How does a small helical protein hold on to a surface where oily side chains lie among hydroxyl groups, exposed backbone and charges? It must cover the nonpolar parts without stranding the polar ones, and its side chains must fit the space available. Here that surface belongs to a DNA-binding MarR family transcriptional regulator from Thermotogae, and the partner is a minibinder of 67 residues.

The target sequence is: MVDNFEFSSTFLLFSDIERLKFQILKSEMDKYKIHPGQIPILFIVKKNPGISQKDLAEKVMLSTSTVAIMLRRMEKSGFVKKIQDENDRRFYHVYLTEKALKIVEKIFKKLKEFERQSFENFTNEEMELLERLLKKILLNLEAMKDEKHF

The starting binder sequence is: SSEITEEELIQRIADETRYYQYYDGKYEAALKDGNVSDELKEALLDTVEHALFYIFKLKLQLDEVRS

All structures and outcomes here come from computed predictions of the interface, and none from measurement. Each step edits the parent, meaning the best binder so far.

What happens with Tyr20Trp, on the binder's first helix? The tyrosine hydrogen-bonds to the backbone of target Val60 and rests against target Leu62. The edit is predicted to be severely damaging. The variant has no reliable placement on the target, so there are no new contacts to read. A plausible inference is that the broad, rigid indole does not fit against this target loop.

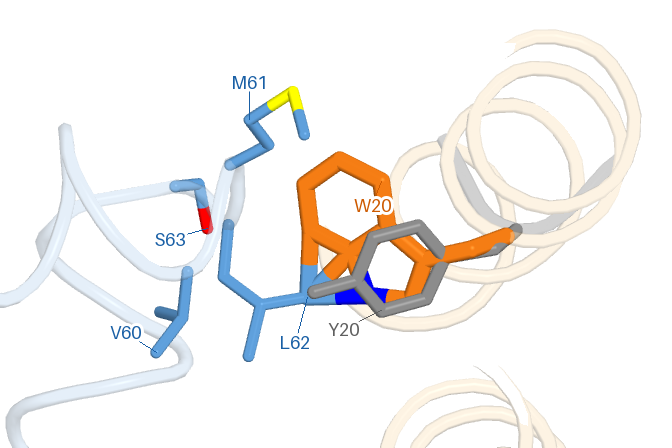
Tyr20Trp, with the old side chain in gray, the new one in orange, and target Val60, Met61, Leu62 and Ser63 in blue. Throughout, dashed lines are the polar contacts of just the one model drawn; the description keeps to bonds found in a majority of the models.

How much does one hydroxyl matter, as in Phe56Tyr on the second helix? The phenylalanine lies against target Pro40 and Phe43. This edit is also predicted to be strongly damaging, and no dependable complex emerges. Burying a hydroxyl costs it its hydrogen bonds to water, and this nonpolar patch probably offers nothing in return.

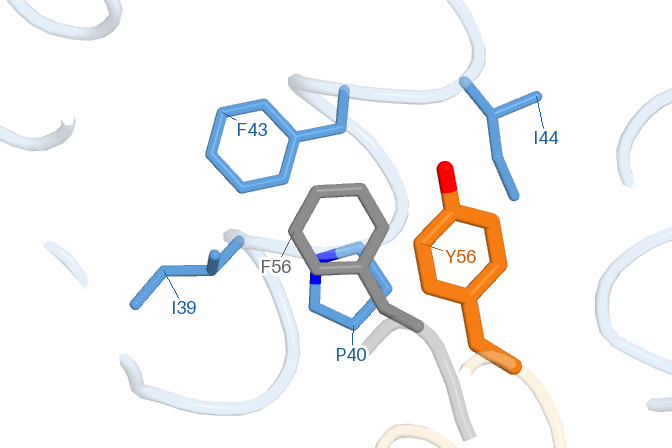
Phe56Tyr beside target Ile39, Pro40, Phe43 and Ile44.

What about Glu42Arg and Leu52Phe together, both on the second helix? The glutamate forms a salt bridge with target Arg73, while the leucine nestles against target Gly37, Pro40 and Val60. The pair is predicted to be highly damaging, leaving the binder's position uncertain. Two arginines may repel each other, or the ring may crowd the leucine's niche, but this step cannot separate those possibilities.

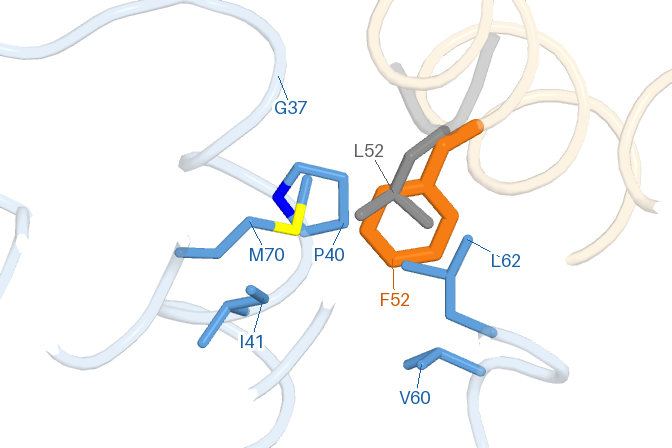
Leu52Phe among target Gly37, Pro40, Ile41, Val60, Leu62 and Met70.

How does the binder respond to Glu3Val with Glu49Gln? Binder Glu3, in the N-terminal loop, only grazes target Glu131 and Lys135, and Glu49, on the second helix, contacts target Gly37 and Met70. The combination is predicted to be advantageous and becomes the parent. Val3 now lies against target Glu131, Arg132 and Lys135, and its backbone hydrogen-bonds to that lysine. Gln49 keeps target Met70 and both touches and hydrogen-bonds to target His35. A better seated loop or the new amide contact could explain the gain.

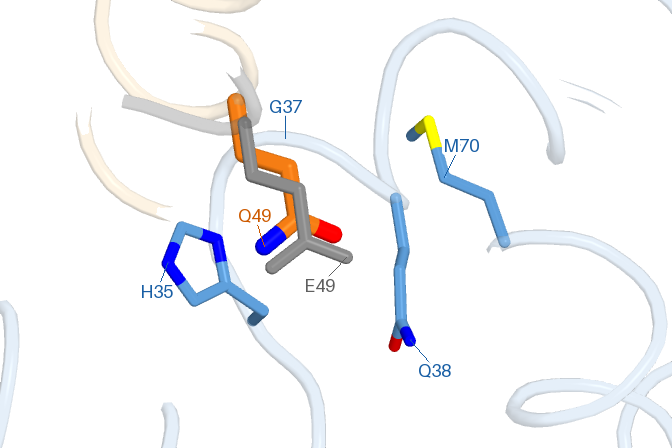
Glu49Gln near target His35, Gly37, Gln38 and Met70.

What if two charged residues become nonpolar, through Arg12Met and Glu42Leu? In this parent, Arg12 on the first helix brushes target Leu138 and Glu142, and Glu42 still pairs with target Arg73. The step is predicted to be severely damaging, with no trustworthy binding arrangement. Both variants that remove binder Glu42 fare badly, which suggests that its salt bridge matters, although each carries another edit that could be responsible.

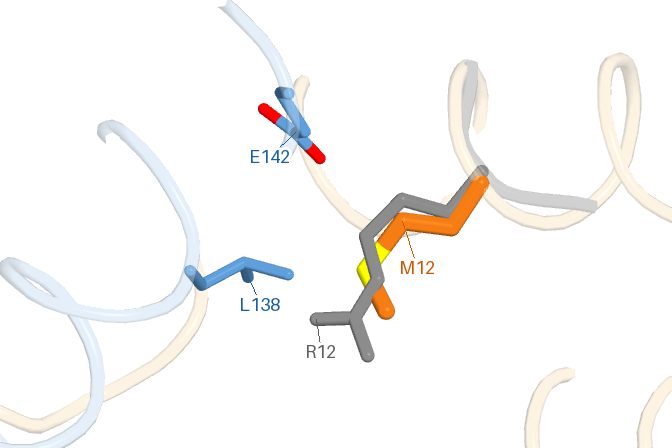
Arg12Met, with the variant superimposed on the parent's pose, beside target Leu138 and Glu142.

What does Glu28His do on the first helix? The glutamate makes only glancing contact with target Ser63 and Ser65. Its replacement is predicted to be very damaging, and the binder cannot be placed with confidence. The parent's faint contacts do not explain so large an effect.

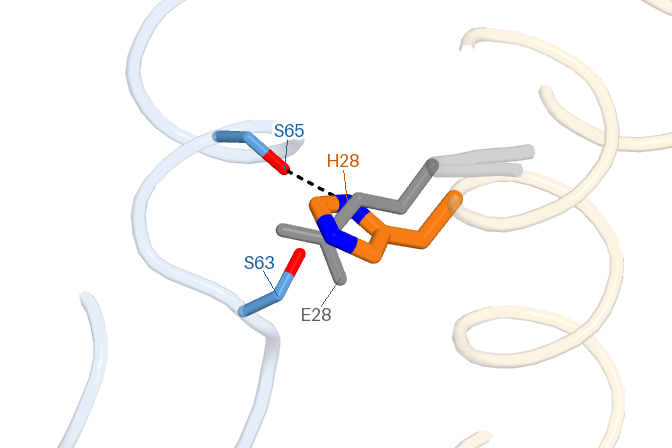
Glu28His next to target Ser63 and Ser65.

And histidine on the second helix, through Gln49His? The glutamine hydrogen-bonds to target His35 and lies against both it and target Met70. Here too the edit is predicted to be strongly damaging, and it yields no convincing complex. Histidine can also make hydrogen bonds, so the likelier difficulty is shape: a stiff ring close to the backbone may not follow the path of a slender chain.

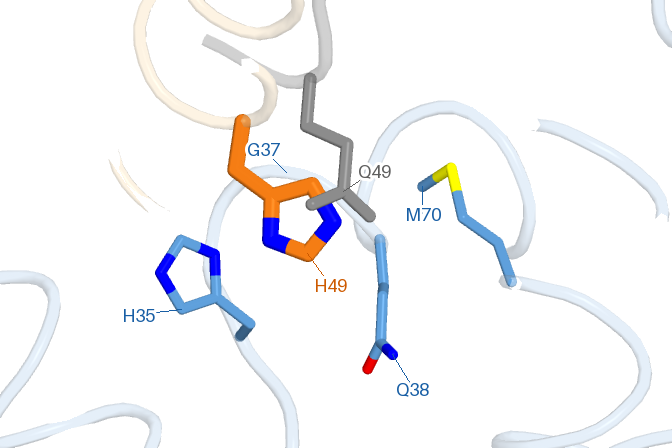
Gln49His with target His35, Gly37, Gln38 and Met70.

What comes of enlarging two hydrophobic residues, with Ile4Phe and Phe53Trp? Binder Ile4, in the N-terminal loop, has no consistent target contact, while Phe53 on the second helix meets target Leu25, Pro36 and Ile39. Together the edits are predicted to be advantageous, and both are carried forward. Phe4 settles against target Lys135 and Leu138. Trp53 covers target Pro36, Ile39, Pro40 and Leu111, and binder Phe56 picks up target Phe108. Burial of more nonpolar surface is the likely reason, though neither edit can be credited alone.

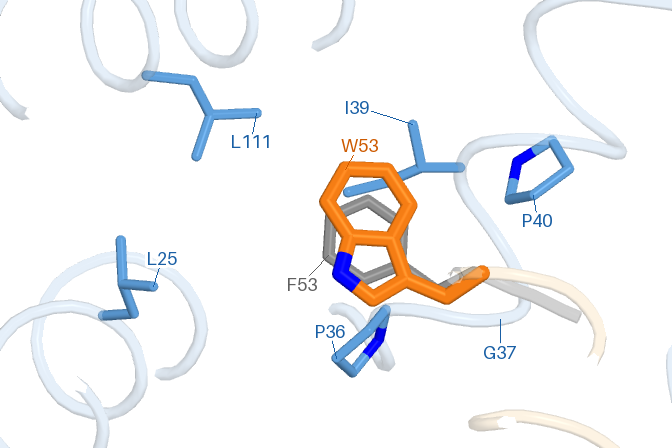
Phe53Trp among target Leu25, Pro36, Ile39, Pro40 and Leu111.

How does His50Asn fare, about one helical turn away? The binder's histidine leans on target His35. The edit is predicted to be advantageous, so it joins the parent. Asn50 hardly reaches target His35, and added contact therefore cannot explain the gain. Perhaps the smaller residue eases an awkward meeting of two rings.

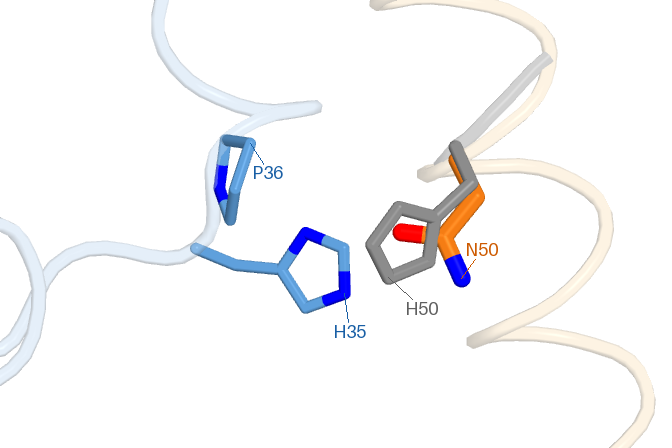
His50Asn beside target His35 and Pro36.

What happens when Asp24Val puts a nonpolar residue in place of a small acid on the first helix? The aspartate touches target Leu62 and hydrogen-bonds to the backbone of target Ser63 and the side chains of target Ser63 and Thr66. This is predicted to be damaging, and the parent stays. Val24 retains only the leucine contact. Binder Glu28 takes up hydrogen bonds to target Ser63 and Thr66, but binder Gln21 loses its bond to the backbone of target Met61, and binder Tyr27 and Val48 lose target Ile69 and Leu62, respectively. The aspartate's network seems to hold the surrounding interface in register.

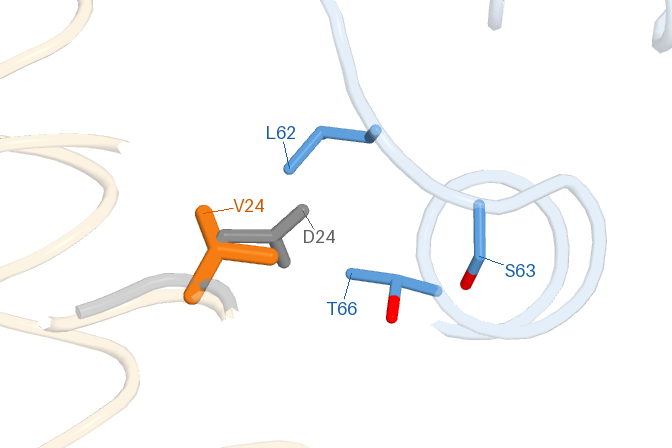
Asp24Val facing target Leu62, Ser63 and Thr66.

What does Tyr20Met do? The tyrosine still hydrogen-bonds to the backbone of target Val60 and contacts target Leu62. Methionine is predicted to be advantageous, and this variant becomes the parent. Met20 gives up the hydrogen bond and lies along target Met61 and Leu62. Elsewhere, binder Glu28 gains a hydrogen bond to target Ser65, and binder Leu52 loses touch with target Ile41. Set beside the tryptophan result, this suggests that a pliable nonpolar fit to the loop is worth more than ring area or the tyrosine's hydrogen bond.

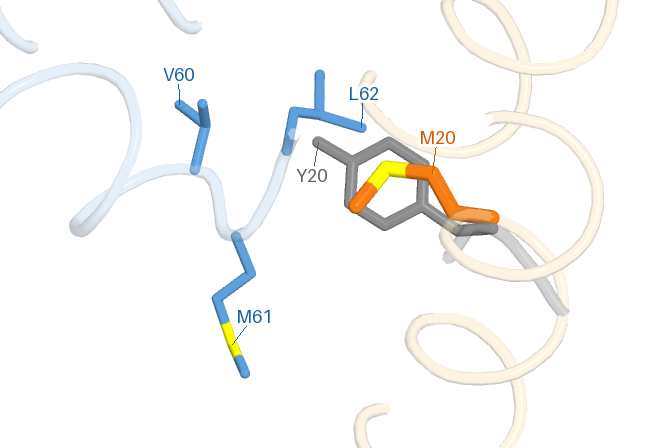
Tyr20Met against target Val60, Met61 and Leu62.

Does Val36Ala, in the loop between the binder's helices, make a difference? The valine has no lasting contact with the target. The edit is predicted to be tolerated, with essentially no change, and is not kept. Alanine makes no steady contact either, so the interface probably depends little on this side chain.

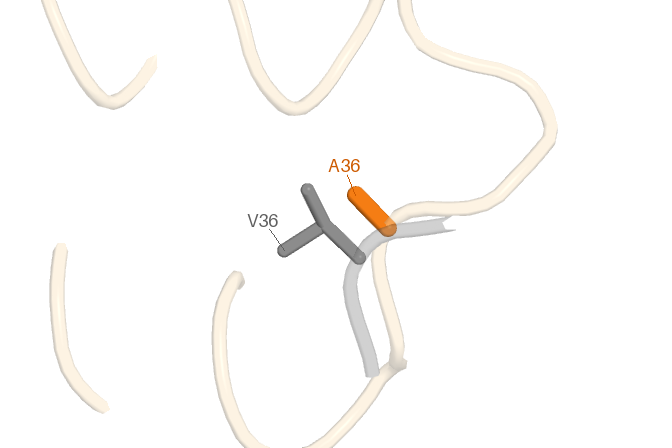
Val36Ala, with no target residue near enough to be drawn.

What about Arg18Gln with Gln49Met? Binder Arg18, on the first helix, has no regular target partner, and Gln49 in this parent rests on target His35 and Met70 without its earlier hydrogen bond. The pair is predicted to be tolerated, about level with the parent, which is retained. Gln18 also stays out of steady contact, while Met49 touches target His35, Gly37, Gln38 and Met70. An amide appears dispensable at position 49, and wider contact need not mean a better design.

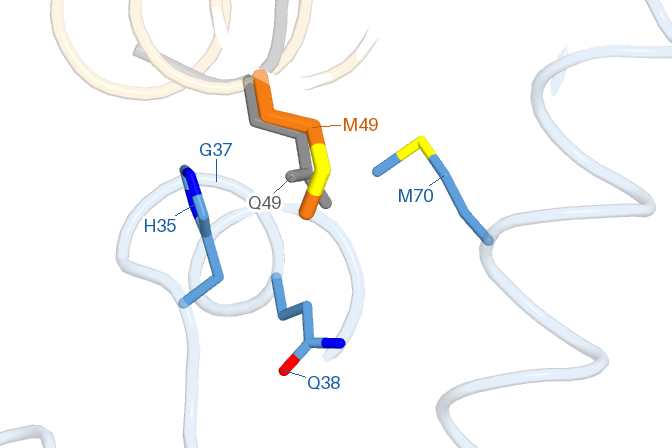
Gln49Met near target His35, Gly37, Gln38 and Met70.

How do the neighboring edits Tyr27His and Glu28Val turn out? The tyrosine covers target Thr66 and Ile69, and the glutamate touches target Ser63 and hydrogen-bonds to target Ser65. They are predicted to be tolerated, with no clear gain, and neither is adopted. His27 touches and hydrogen-bonds to target Thr66 but loses the isoleucine, while Val28 merely skims target Ser63, Ser65 and Thr66. Binder Asp24 gains packing against target Ser63, as does binder Leu45 against target Arg73, so gains may offset losses. Since valine is accepted here, lost charge alone is unlikely to explain the earlier Glu28His result.

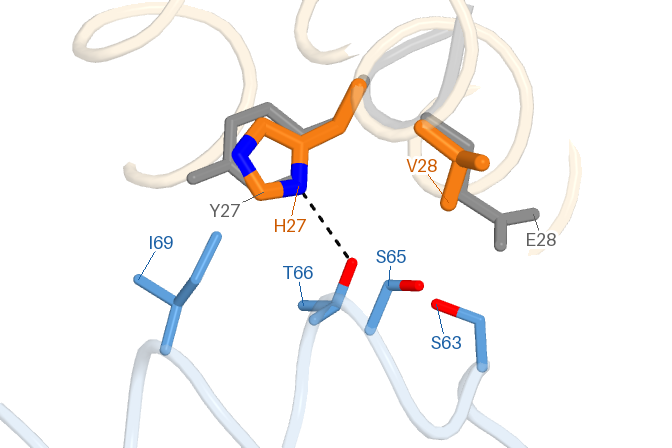
Tyr27His and Glu28Val beside target Ser63, Ser65, Thr66 and Ile69.

What is the effect of Trp53Tyr? The tryptophan spans target Pro36, Ile39, Pro40 and Leu111. The smaller ring is predicted to be tolerated, making little difference, and the parent keeps tryptophan. Tyr53 holds the same contacts except for target Leu111, and binder Arg12 slips away from target Leu138. An aromatic face over the prolines and isoleucine seems sufficient.

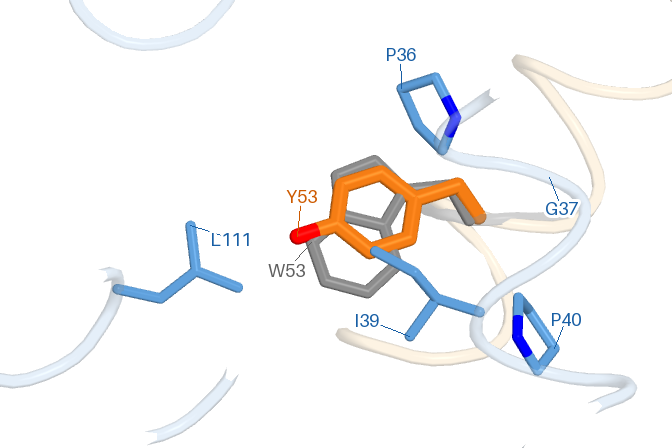
Trp53Tyr with target Pro36, Gly37, Ile39, Pro40 and Leu111.

What if Gln49Glu restores the starting residue? The glutamine sits against target His35 and Met70. The reversal is predicted to be tolerated, with about the same result as the parent, so glutamine stays. Glu49 again contacts target Gly37 and Met70. Glutamate, glutamine and methionine all serve where histidine does not, which points to flexibility more than charge. It also hints that Glu3Val supplies the benefit in the earlier pairing, although the rest of the binder now differs.

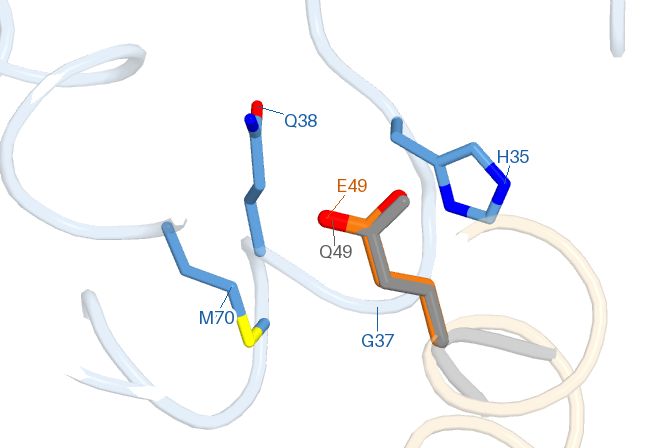
Gln49Glu beside target His35, Gly37, Gln38 and Met70.

The best design overall carries Glu3Val, Ile4Phe, Tyr20Met, Glu49Gln, His50Asn and Phe53Trp. Relative to the start, this set is predicted to be strongly advantageous, and its interface is modelled with confidence.

Its sequence is: SSVFTEEELIQRIADETRYMQYYDGKYEAALKDGNVSDELKEALLDTVQNALWYIFKLKLQLDEVRS

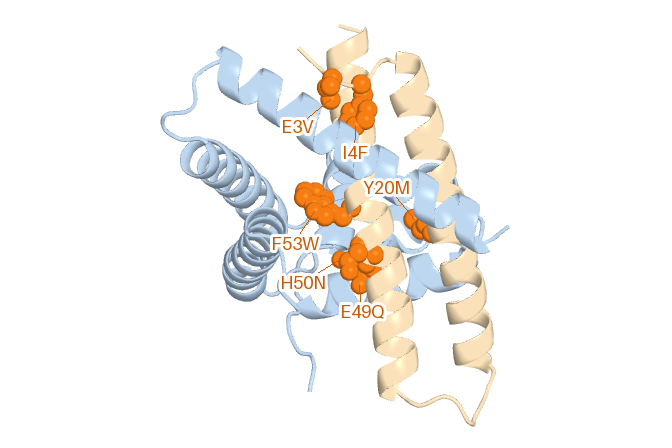
The whole final complex, with the target in pale blue, the binder in pale orange, and side chains that differ from the start as orange spheres.

What, then, does this target want from a binder? On the first helix, the predictions favor a flexible nonpolar residue at position 20 against target Met61 and Leu62, and aspartate at 24 to hydrogen-bond with target Ser63 and Thr66. On the second, they favor a slender chain at 49, asparagine over histidine at 50, an aromatic ring at 53 over target Pro36, Ile39 and Pro40, and phenylalanine at 56 against target Pro40 and Phe43.

With less certainty, because the evidence comes from paired edits, they favor hydrophobic residues at binder positions 3 and 4 near target Lys135, leucine at 52, and the salt bridges from binder Arg12 and Glu42 to target Glu142 and Arg73, respectively. The binder choices they disfavor are tryptophan at 20, valine at 24, histidine at 28 or 49, and a hydroxyl on the ring at 56.